A binder for this site on Protein BUD31 homolog had to reconcile two kinds of chemistry. Leucines, isoleucines and a phenylalanine offered nonpolar surface, but they lay among charged side chains and loop backbone, polar groups that are costly to bury without a partner.

Target sequence: MPKVRRSRKPPPDGWELIEPTLEELEQKMREAETEPHEGKRITESLWPIFKIHHQKSRYIYDLFYRRKAISRELYDYCLKEKIADANLIAKWKKSGYENLCCLRCIQTRDTNFGTNCICRVPKSKLEEGRIVECVHCGCRGCSG

The starting design was a 64-residue minibinder with two helices: GDEDEMEREWRELEREMRAFLQELLEEFGGDYSDEEERLLREQFRDRIRYFYRVFRRLWRQRHQ

Predicted starting complex, target first:
């Protein structure tokens, strides 16, 4: 007779400091999972999901790599528990990709130029003053 | 039918996301141990499954 028992290890030290932010983002995720997005395709209804997914991963990335405010043990726990996305973080660690907005931004199909999403064009290759917006998630931060 | 259209839209999205992983491993694969690569692939698969569940739920809500 299986029942819910405490079978997991307690979280590493420092969890209490980040848990409120993560819980807030999880609540926003649950709301986004049930609210239809007004768009031409159902895939655009996933844009809020991608945005919150990015926010959770970015929070952990910034704490560990930029602010050095959490331990390796806590960081690894966040990866193991799938709180932060190892794929996004691996890409953010590469020079020129620090602001990549989502897992979709490398697709060439259905783009104007048959290349990666316009938001991935390096800023040095854009006309001055041009504002780029990600066609997959709506963010403005990927060109890097 | 409607469910066939849902699966077609999902496959397009999935294909786009899989190209992300492929680019990561092709451009930077020399930076990862076999264990690190396995983690990246595993987390990618788990994340794709999650997105599919949400996509399917949202699809059904729109078509009710």
């Amino acid at each position: 007779m299986p029942k819910v028992r405490r079978s997991r290890k307690p979280p590493p030290d420092g969890w209490e400091l980040i848990e409120p932010t993560l819980e807030e983002l999880e609540q926003k995720m649950r709301e986004a999972e049930t609210e239809p997005h007004e768009g031409k395709r159902i895939t655009e209804s996933l844009w809020p999901i991608f945005k919150i997914h990015h926010q959770k991963s970015r929070y952990i990335y910034d704490l560990f790599y930029r602010r050095k405010a959490i331990s390796r043990e806590l960081y690894d726990y966040c990866l193991k528990e799938k709180i932060a996305d190892a794929n996004l973080i691996a890409k953010w660690k590469k020079s020129g990709y620090e602001n990549l907005c989502c897992l979709r931004c490398i697709q060439t199909r259905d783009t104007n130029f048959g290349t990666n999403c316009i938001c991935r064009v390096p800023k040095s290759k854009l006309e001055e003053g041009r504002i780029v917006e990600c066609v997959h998630c709506g963010c403005r931060g990927c060109s890097g | 039918g409607d469910e066939d259209e849902m699966e077609r839209e999902w496959r397009e999205l999935e294909r786009e996301m899989r190209a992300f992983l492929q680019e990561l491993l092709e451009e930077f694969g020399g930076d990862y141990s076999d264990e690190e690569e396995r983690l990246l692939r595993e987390q990618f698969r788990d994340r794709i499954r999650y997105f599919y569940r949400v996509f399917r739920r949202l699809w059904r809500q729109r078509h009710q």

All structures and outcomes here were computed, with binding inferred from modelled complexes rather than measured. Each candidate was made from, and compared with, the best design so far, called the template. Mutations always refer to the binder.

## Candidate 1: F20→Y + Q61→R

With F20→Y + Q61→R, the binder was predicted to bind far worse. In the template, F20 on the first helix rested against target K91, L100, L103 and I106, while Q61, near the end of the second, only grazed target T34 and P36. The candidate could not be placed reliably on the target, and this pair alone could not show which mutation was responsible.

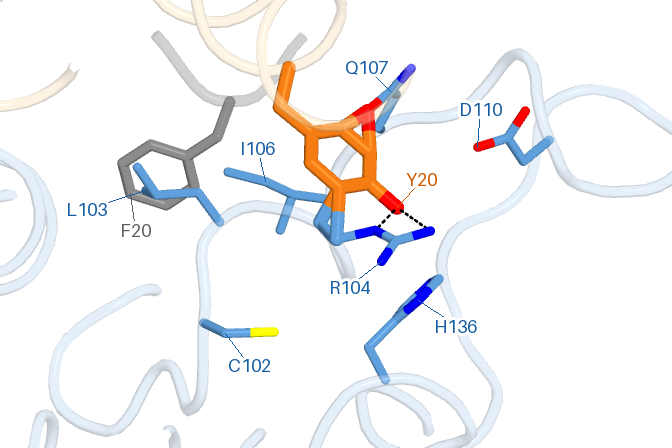
F20→Y near target L103, R104, I106 and Q107, with the old side chain gray, the new one orange and target residues blue. Only one of the repeated predictions is pictured each time, with dashes for its possible hydrogen bonds; the discussion ignores those that don't recur across predictions.

## Candidate 2: F20→Y

F20→Y alone was also predicted to bind far worse. Tyrosine kept the ring but brought a hydroxyl to the largely nonpolar patch around target L100, L103 and I106. That group may have been hard to accommodate in this particular template, though no dependable complex emerged to test the idea.

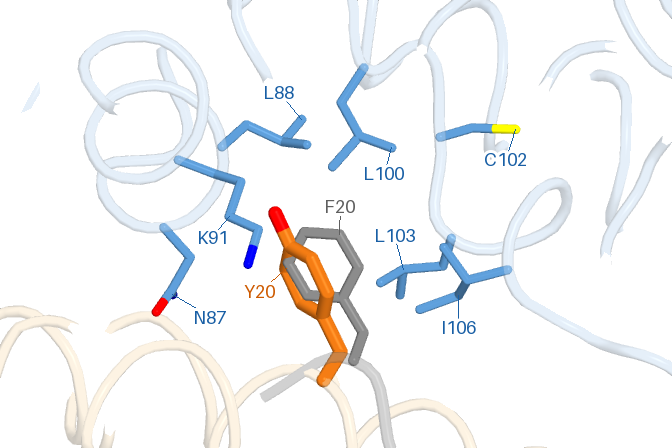
F20→Y among target K91, L100, L103 and I106.

## Candidate 3: F55→A + R62→E

The pair F55→A + R62→E was predicted to bind much worse. F55, on the second helix, had covered target I42, T43 and L46. R62 had lain against target I42 and hydrogen-bonded to target S45 and the H37 backbone. Alanine removed a ring and glutamate reversed a charge, and either could have left the binding mode unresolved.

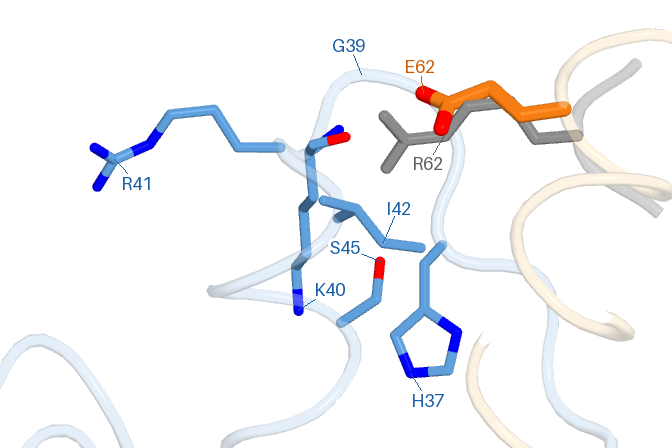
R62→E beside target H37, G39, I42 and S45.

## Candidate 4: R62→Y

R62→Y gave a candidate predicted to bind far worse, with no convincing placement. Arginine can offer several hydrogen bonds from the end of a flexible chain. A rigid tyrosine probably could not reach both the target H37 backbone and S45, and the earlier glutamate would have lacked donors altogether.

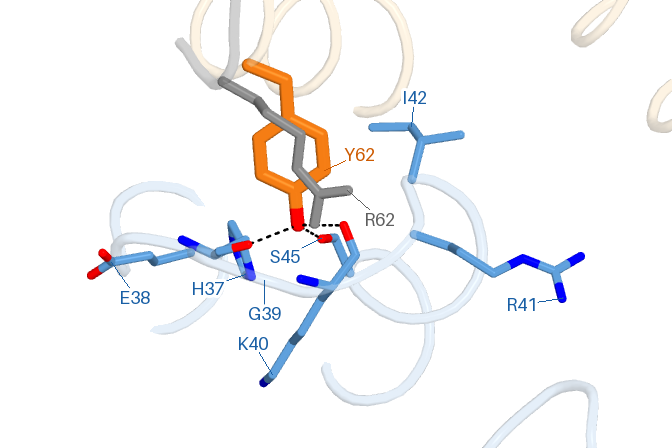
R62→Y near target H37, K40, I42 and S45.

## Candidate 5: L13→A

After L13→A, the design was predicted to bind much worse. L13, on the first helix, had leaned against target R104, and without it the complex became uncertain. That contact seemed too modest to explain so large a drop, so the leucine may also have helped brace the binder's helices.

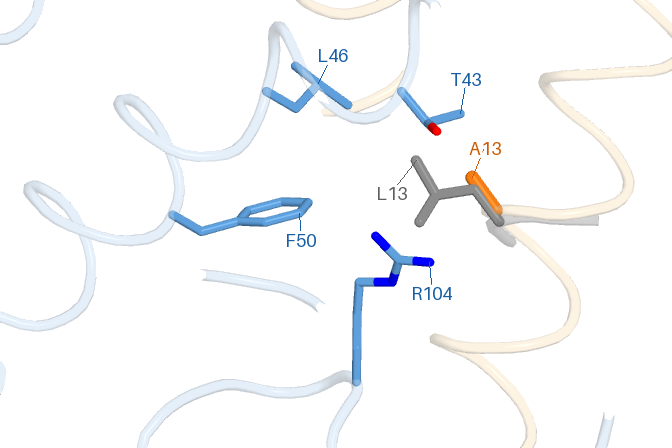
L13→A, overlaid on the template's pose, with target T43, L46, F50 and R104.

## Candidate 6: L40→S

The L40→S candidate was predicted to bind far worse. Early in the second helix, L40 had nestled against target A86 and N87 and made a backbone hydrogen bond with N87. Serine retains the same backbone atoms, so lost nonpolar bulk or a less stable helix was the likelier reason that no clear complex formed.

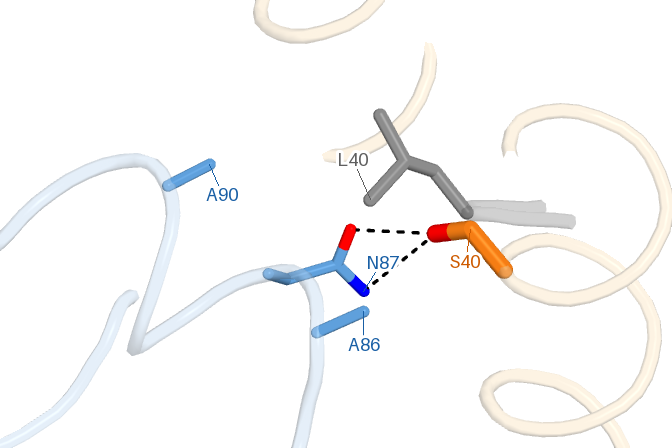
L40→S next to target A86, N87 and A90.

## Candidate 7: R15→N + F55→I

Together, R15→N + F55→I were predicted to bind far worse. Asparagine removed a positive charge near target R109, which should in principle have eased repulsion. Isoleucine kept position 55 nonpolar but offered less reach across target I42, T43 and L46. The lost ring was a plausible cause, although the mutations were not separated and the modelled arrangement was unreliable.

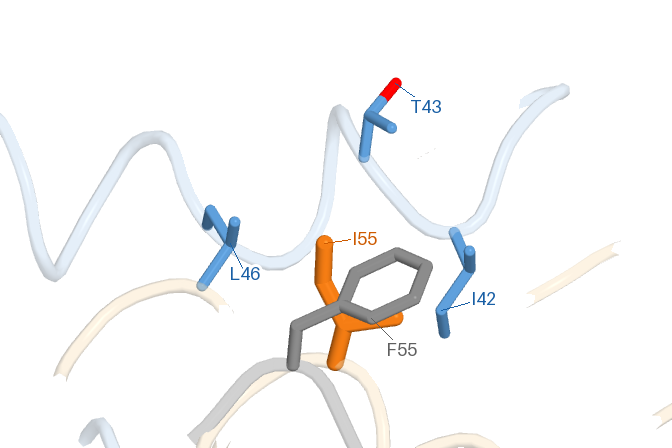
F55→I, superimposed on the template's pose, facing target I42, T43 and L46.

## Candidate 8: E12→L + F55→N

E12→L + F55→N was likewise predicted to bind much worse. E12 had no persistent partner on the target, whereas asparagine at 55 would have turned a polar amide toward target I42 and L46. Every replacement of F55 had now accompanied a loss of reliable docking. That suggested the ring mattered, though it had never been changed alone.

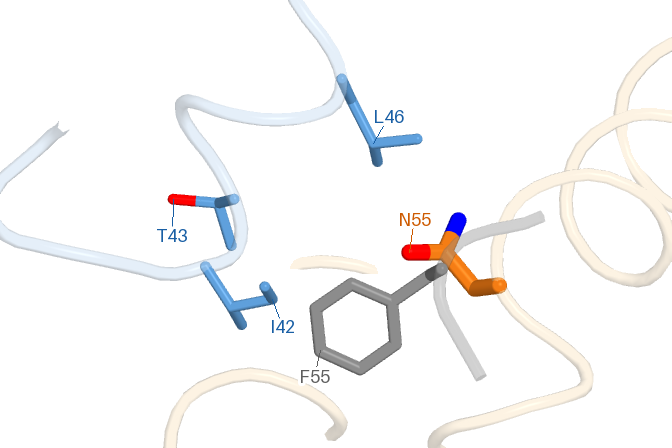
F55→N, placed in the template's pose, opposite target I42, T43 and L46.

## Candidate 9: L21→P

With L21→P, the binder was predicted to bind far worse. L21 had only brushed target N87, so little direct contact was at stake. Proline, however, lacks the backbone NH that a helix needs. It probably distorted the first helix next to F20, which would explain why no stable placement was found.

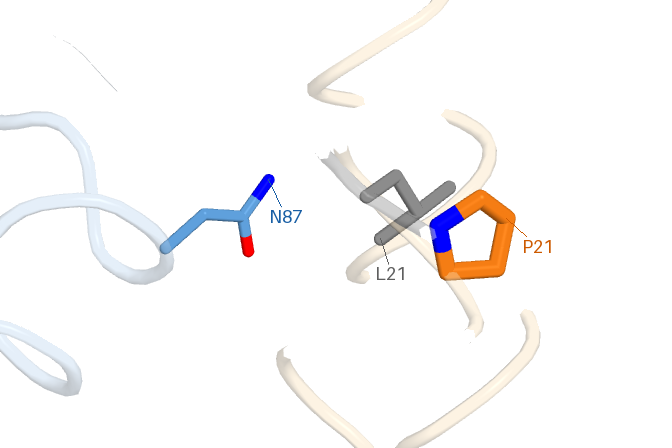
L21→P near target N87.

## Candidate 10: Q61→R

Q61→R on its own was predicted to bind better. Where glutamine had skimmed target T34 and P36, arginine settled against T34 and hydrogen-bonded to its backbone. Its extra length and donor groups apparently suited this end of a target helix, where carbonyls tend to be exposed. Elsewhere, binder E9 gained contact with target R41. This candidate became the template.

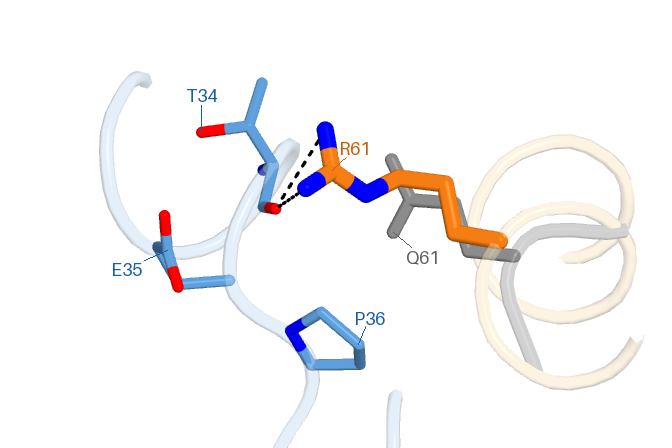
Q61→R alongside target T34, E35 and P36.

## Candidate 11: E9→Y + R47→D

The combination E9→Y + R47→D was predicted to bind far worse than the new template. E9 had touched target R41 and I42 and hydrogen-bonded to the backbone of target I42 and T43. R47, midway along the second helix, had met target H53, formed a salt bridge with target D85 and bonded to the backbone of target K82 and A84. Tyrosine removed a carboxylate, while aspartate would have set like charges together at D85. Either could explain the absence of a credible complex.

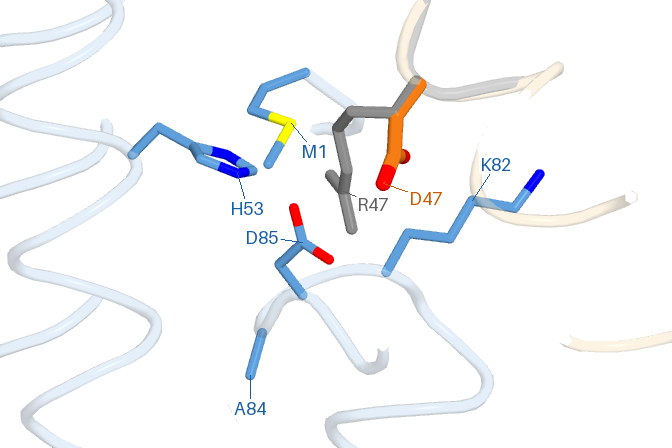
R47→D, overlaid on the template's pose, with target H53, K82, A84 and D85.

## Candidate 12: F20→Y + R47→N

F20→Y + R47→N was predicted to bind better. Y20 stayed against target L100, L103 and I106 but gave up the contacts F20 had in this template with target N87, L88 and K91. N47 replaced arginine's network with a hydrogen bond to target D85, and binder E16 gained contact with target Q107.

This design differed from candidate 1 only at position 47, so asparagine was decisive when Y20 and R61 were present. Perhaps the shorter side chain let the binder settle in a way that accommodated the hydroxyl, but the contacts did not establish this, nor whether tyrosine itself helped. Both mutations joined R61 in the template.

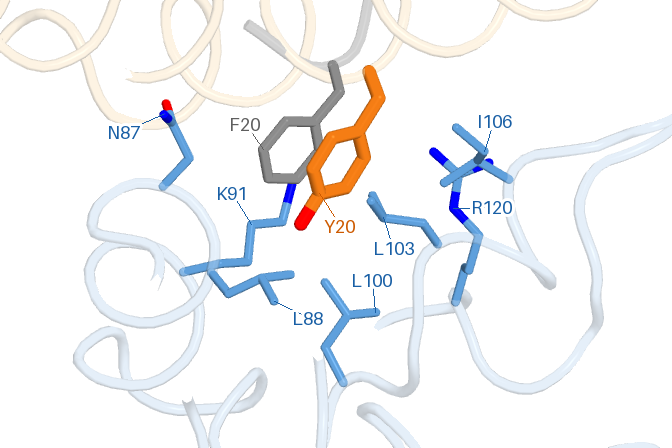
F20→Y with target K91, L100, L103, I106 and R120.

## Candidate 13: F28→D

F28→D was predicted to bind about as well as the template. F28, late in the first helix, had lain across target K91, K94 and Y97, whereas aspartate kept only K94 and formed a salt bridge with it. Binder E5 gained contact with target I42 and binder E12 paired with target R41, while Y20 lost target L100 and R62 lost its bond to the target G39 backbone. Gains and losses seemingly balanced, and F28 was retained.

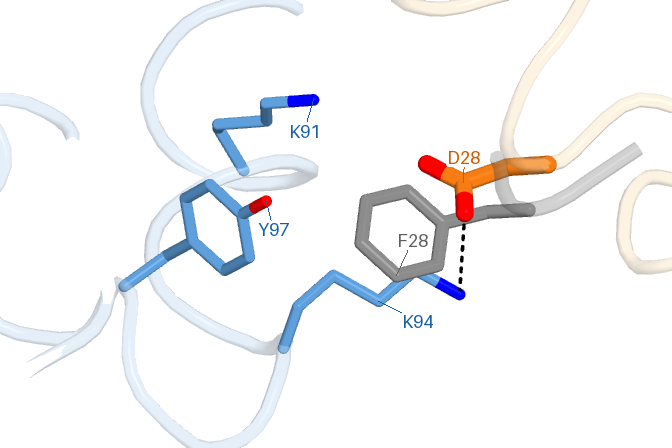
F28→D beside target K91, K94 and Y97.

## Candidate 14: D4→E

With D4→E, the design was predicted to bind neither better nor worse. Neither acid made lasting contact with the target from the start of the first helix, and the charge was conserved. Binder F28 lost contact with target K91, to no evident effect. The template stayed as it was.

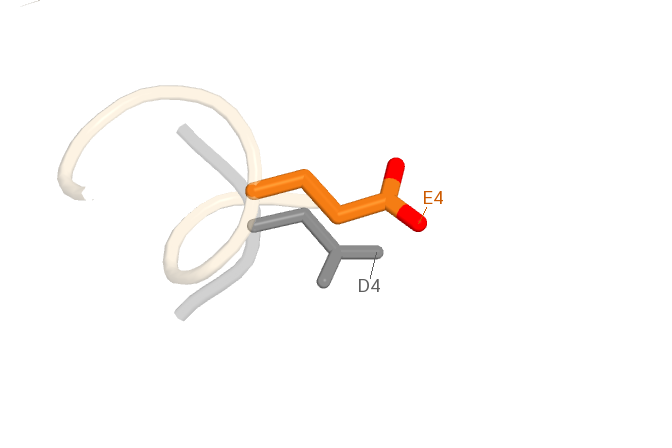
D4→E, with no target residue close enough to be drawn.

## Candidate 15: R61→E

The reversal R61→E was predicted to bind far worse. R61 had rested on target T34 and P36 and hydrogen-bonded to the T34 backbone. Glutamate cannot donate such a bond and may have been repelled by target E33 and E35. Repulsion would explain why it left the complex undefined when neutral glutamine had been tolerated.

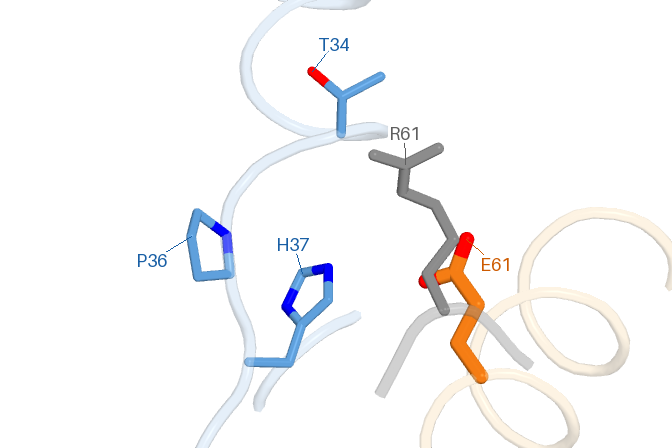
R61→E near target T34, P36 and H37.

## Candidate 16: F44→I + L58→V

The F44→I + L58→V candidate was predicted to bind much worse. On the second helix, F44 had contacted target N87, and L58 had fitted among target E33, T34, E35, P36 and S45. Both replacements were nonpolar, but smaller and branched close to the backbone, which helices tolerate less well. With no trustworthy complex, the loss could not be assigned to either.

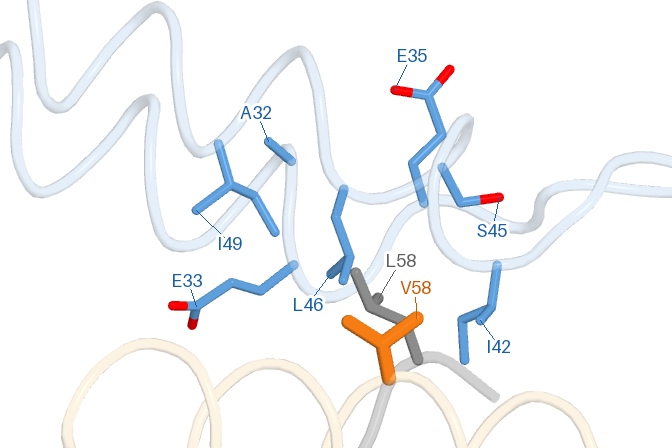
L58→V among target E33, E35, S45, L46 and I49.

## Candidate 17: Q43→K

Q43→K yielded a design predicted to bind far worse, and its position on the target was uncertain. Q43 had reached from the second helix to the backbone of target L79 and A86. An amide can both donate and accept hydrogen bonds, whereas lysine only donates, so it probably could not satisfy both partners. Its charge may also have been unwelcome near target K82.

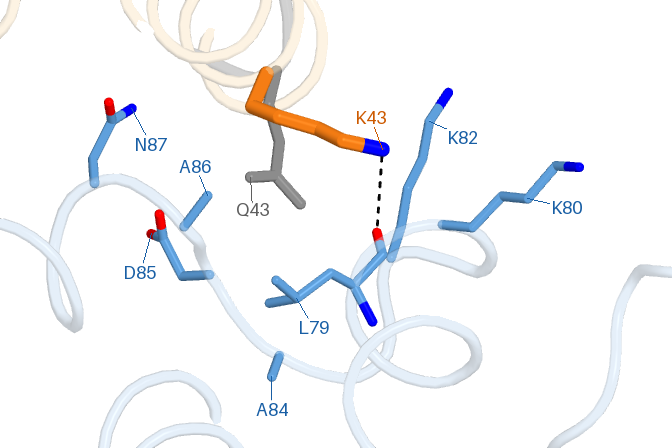
Q43→K near target L79, K82, D85 and A86.

## Candidate 18: V54→S

After V54→S, the binder was predicted to bind much worse and no longer had a well-defined orientation. V54 had fitted against target E33, L46 and I49. Serine presumably left a gap and brought a hydroxyl to a surface better served by valine's methyl groups.

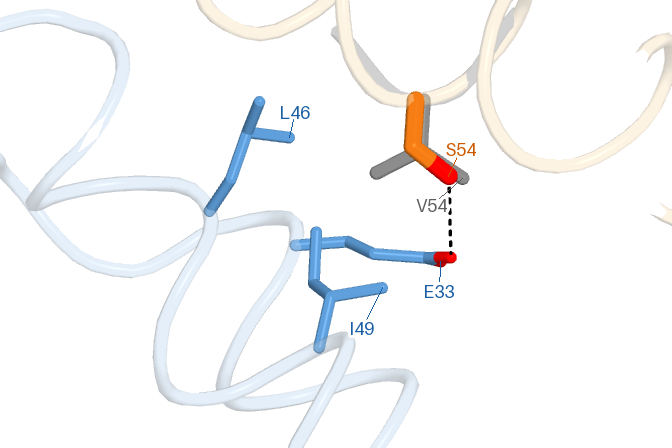
V54→S facing target E33, L46 and I49.

## Candidate 19: D46→Q

D46→Q was predicted to bind worse, though less drastically. Glutamine still touched target K82 but could not keep aspartate's salt bridge. Farther away, binder R62 gained contact with target I42, while binder E9 lost target R41, I42 and its bond to the T43 backbone. The missing charge pair was the most direct explanation, although those distant losses may have contributed. D46 was kept.

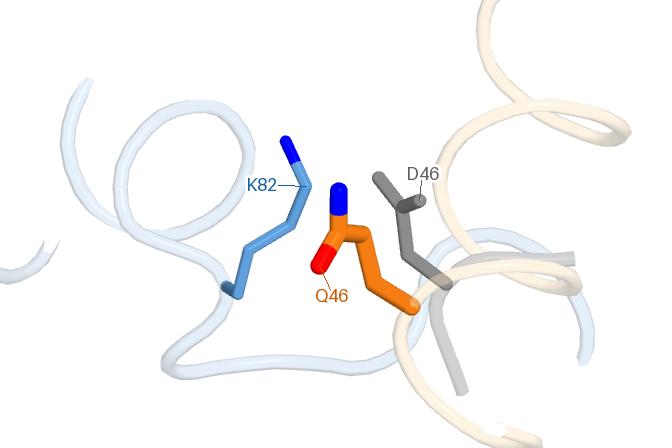
D46→Q next to target K82.

## What the target favored

The best design was candidate 12, carrying F20→Y + R47→N + Q61→R. It had a confidently modelled interface and was predicted to bind far better than the starting design.

Final sequence: GDEDEMEREWRELEREMRAYLQELLEEFGGDYSDEEERLLREQFRDNIRYFYRVFRRLWRRRHQ

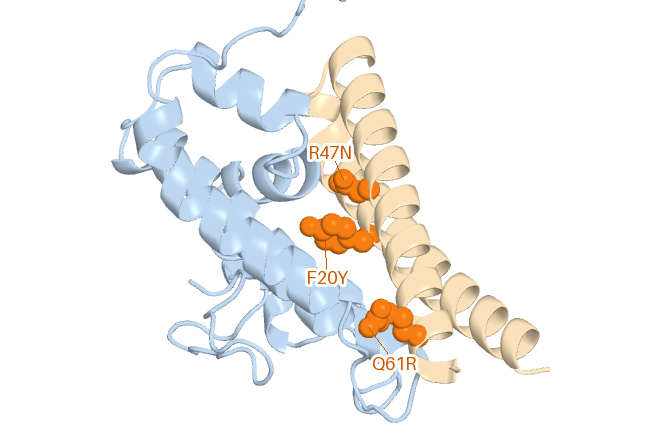
The final complex, with the target pale blue, the binder pale orange and the side chains that differ from the start as orange spheres.

The predictions favored nonpolar side chains of sufficient size at the binder's core contacts: L13 near target T43 and F50, L40 against target A86 and N87, and V54 against target L46 and I49. F55, F44 and L58 probably belonged with them, though each was changed only in a pair. An aromatic ring at 20 covered target L100, L103 and I106, with tyrosine succeeding only alongside N47 and R61.

Around this core, the models favored closely matched polar groups. Arginines at binder 61 and 62 reached the target backbone, as did glutamine at 43. Asparagine at 47 met target D85, and aspartate at 46 paired with target K82. Position 28 accepted either a ring or an acid, and position 4 either acid.

The predictions argued against shrinking the nonpolar contacts or replacing them with serine, putting proline within a helix, and placing an acid at 61, tyrosine at 62 or lysine at 43. They also favored judging each side chain in context, since the same tyrosine at 20 appeared in both very poor candidates and the best one.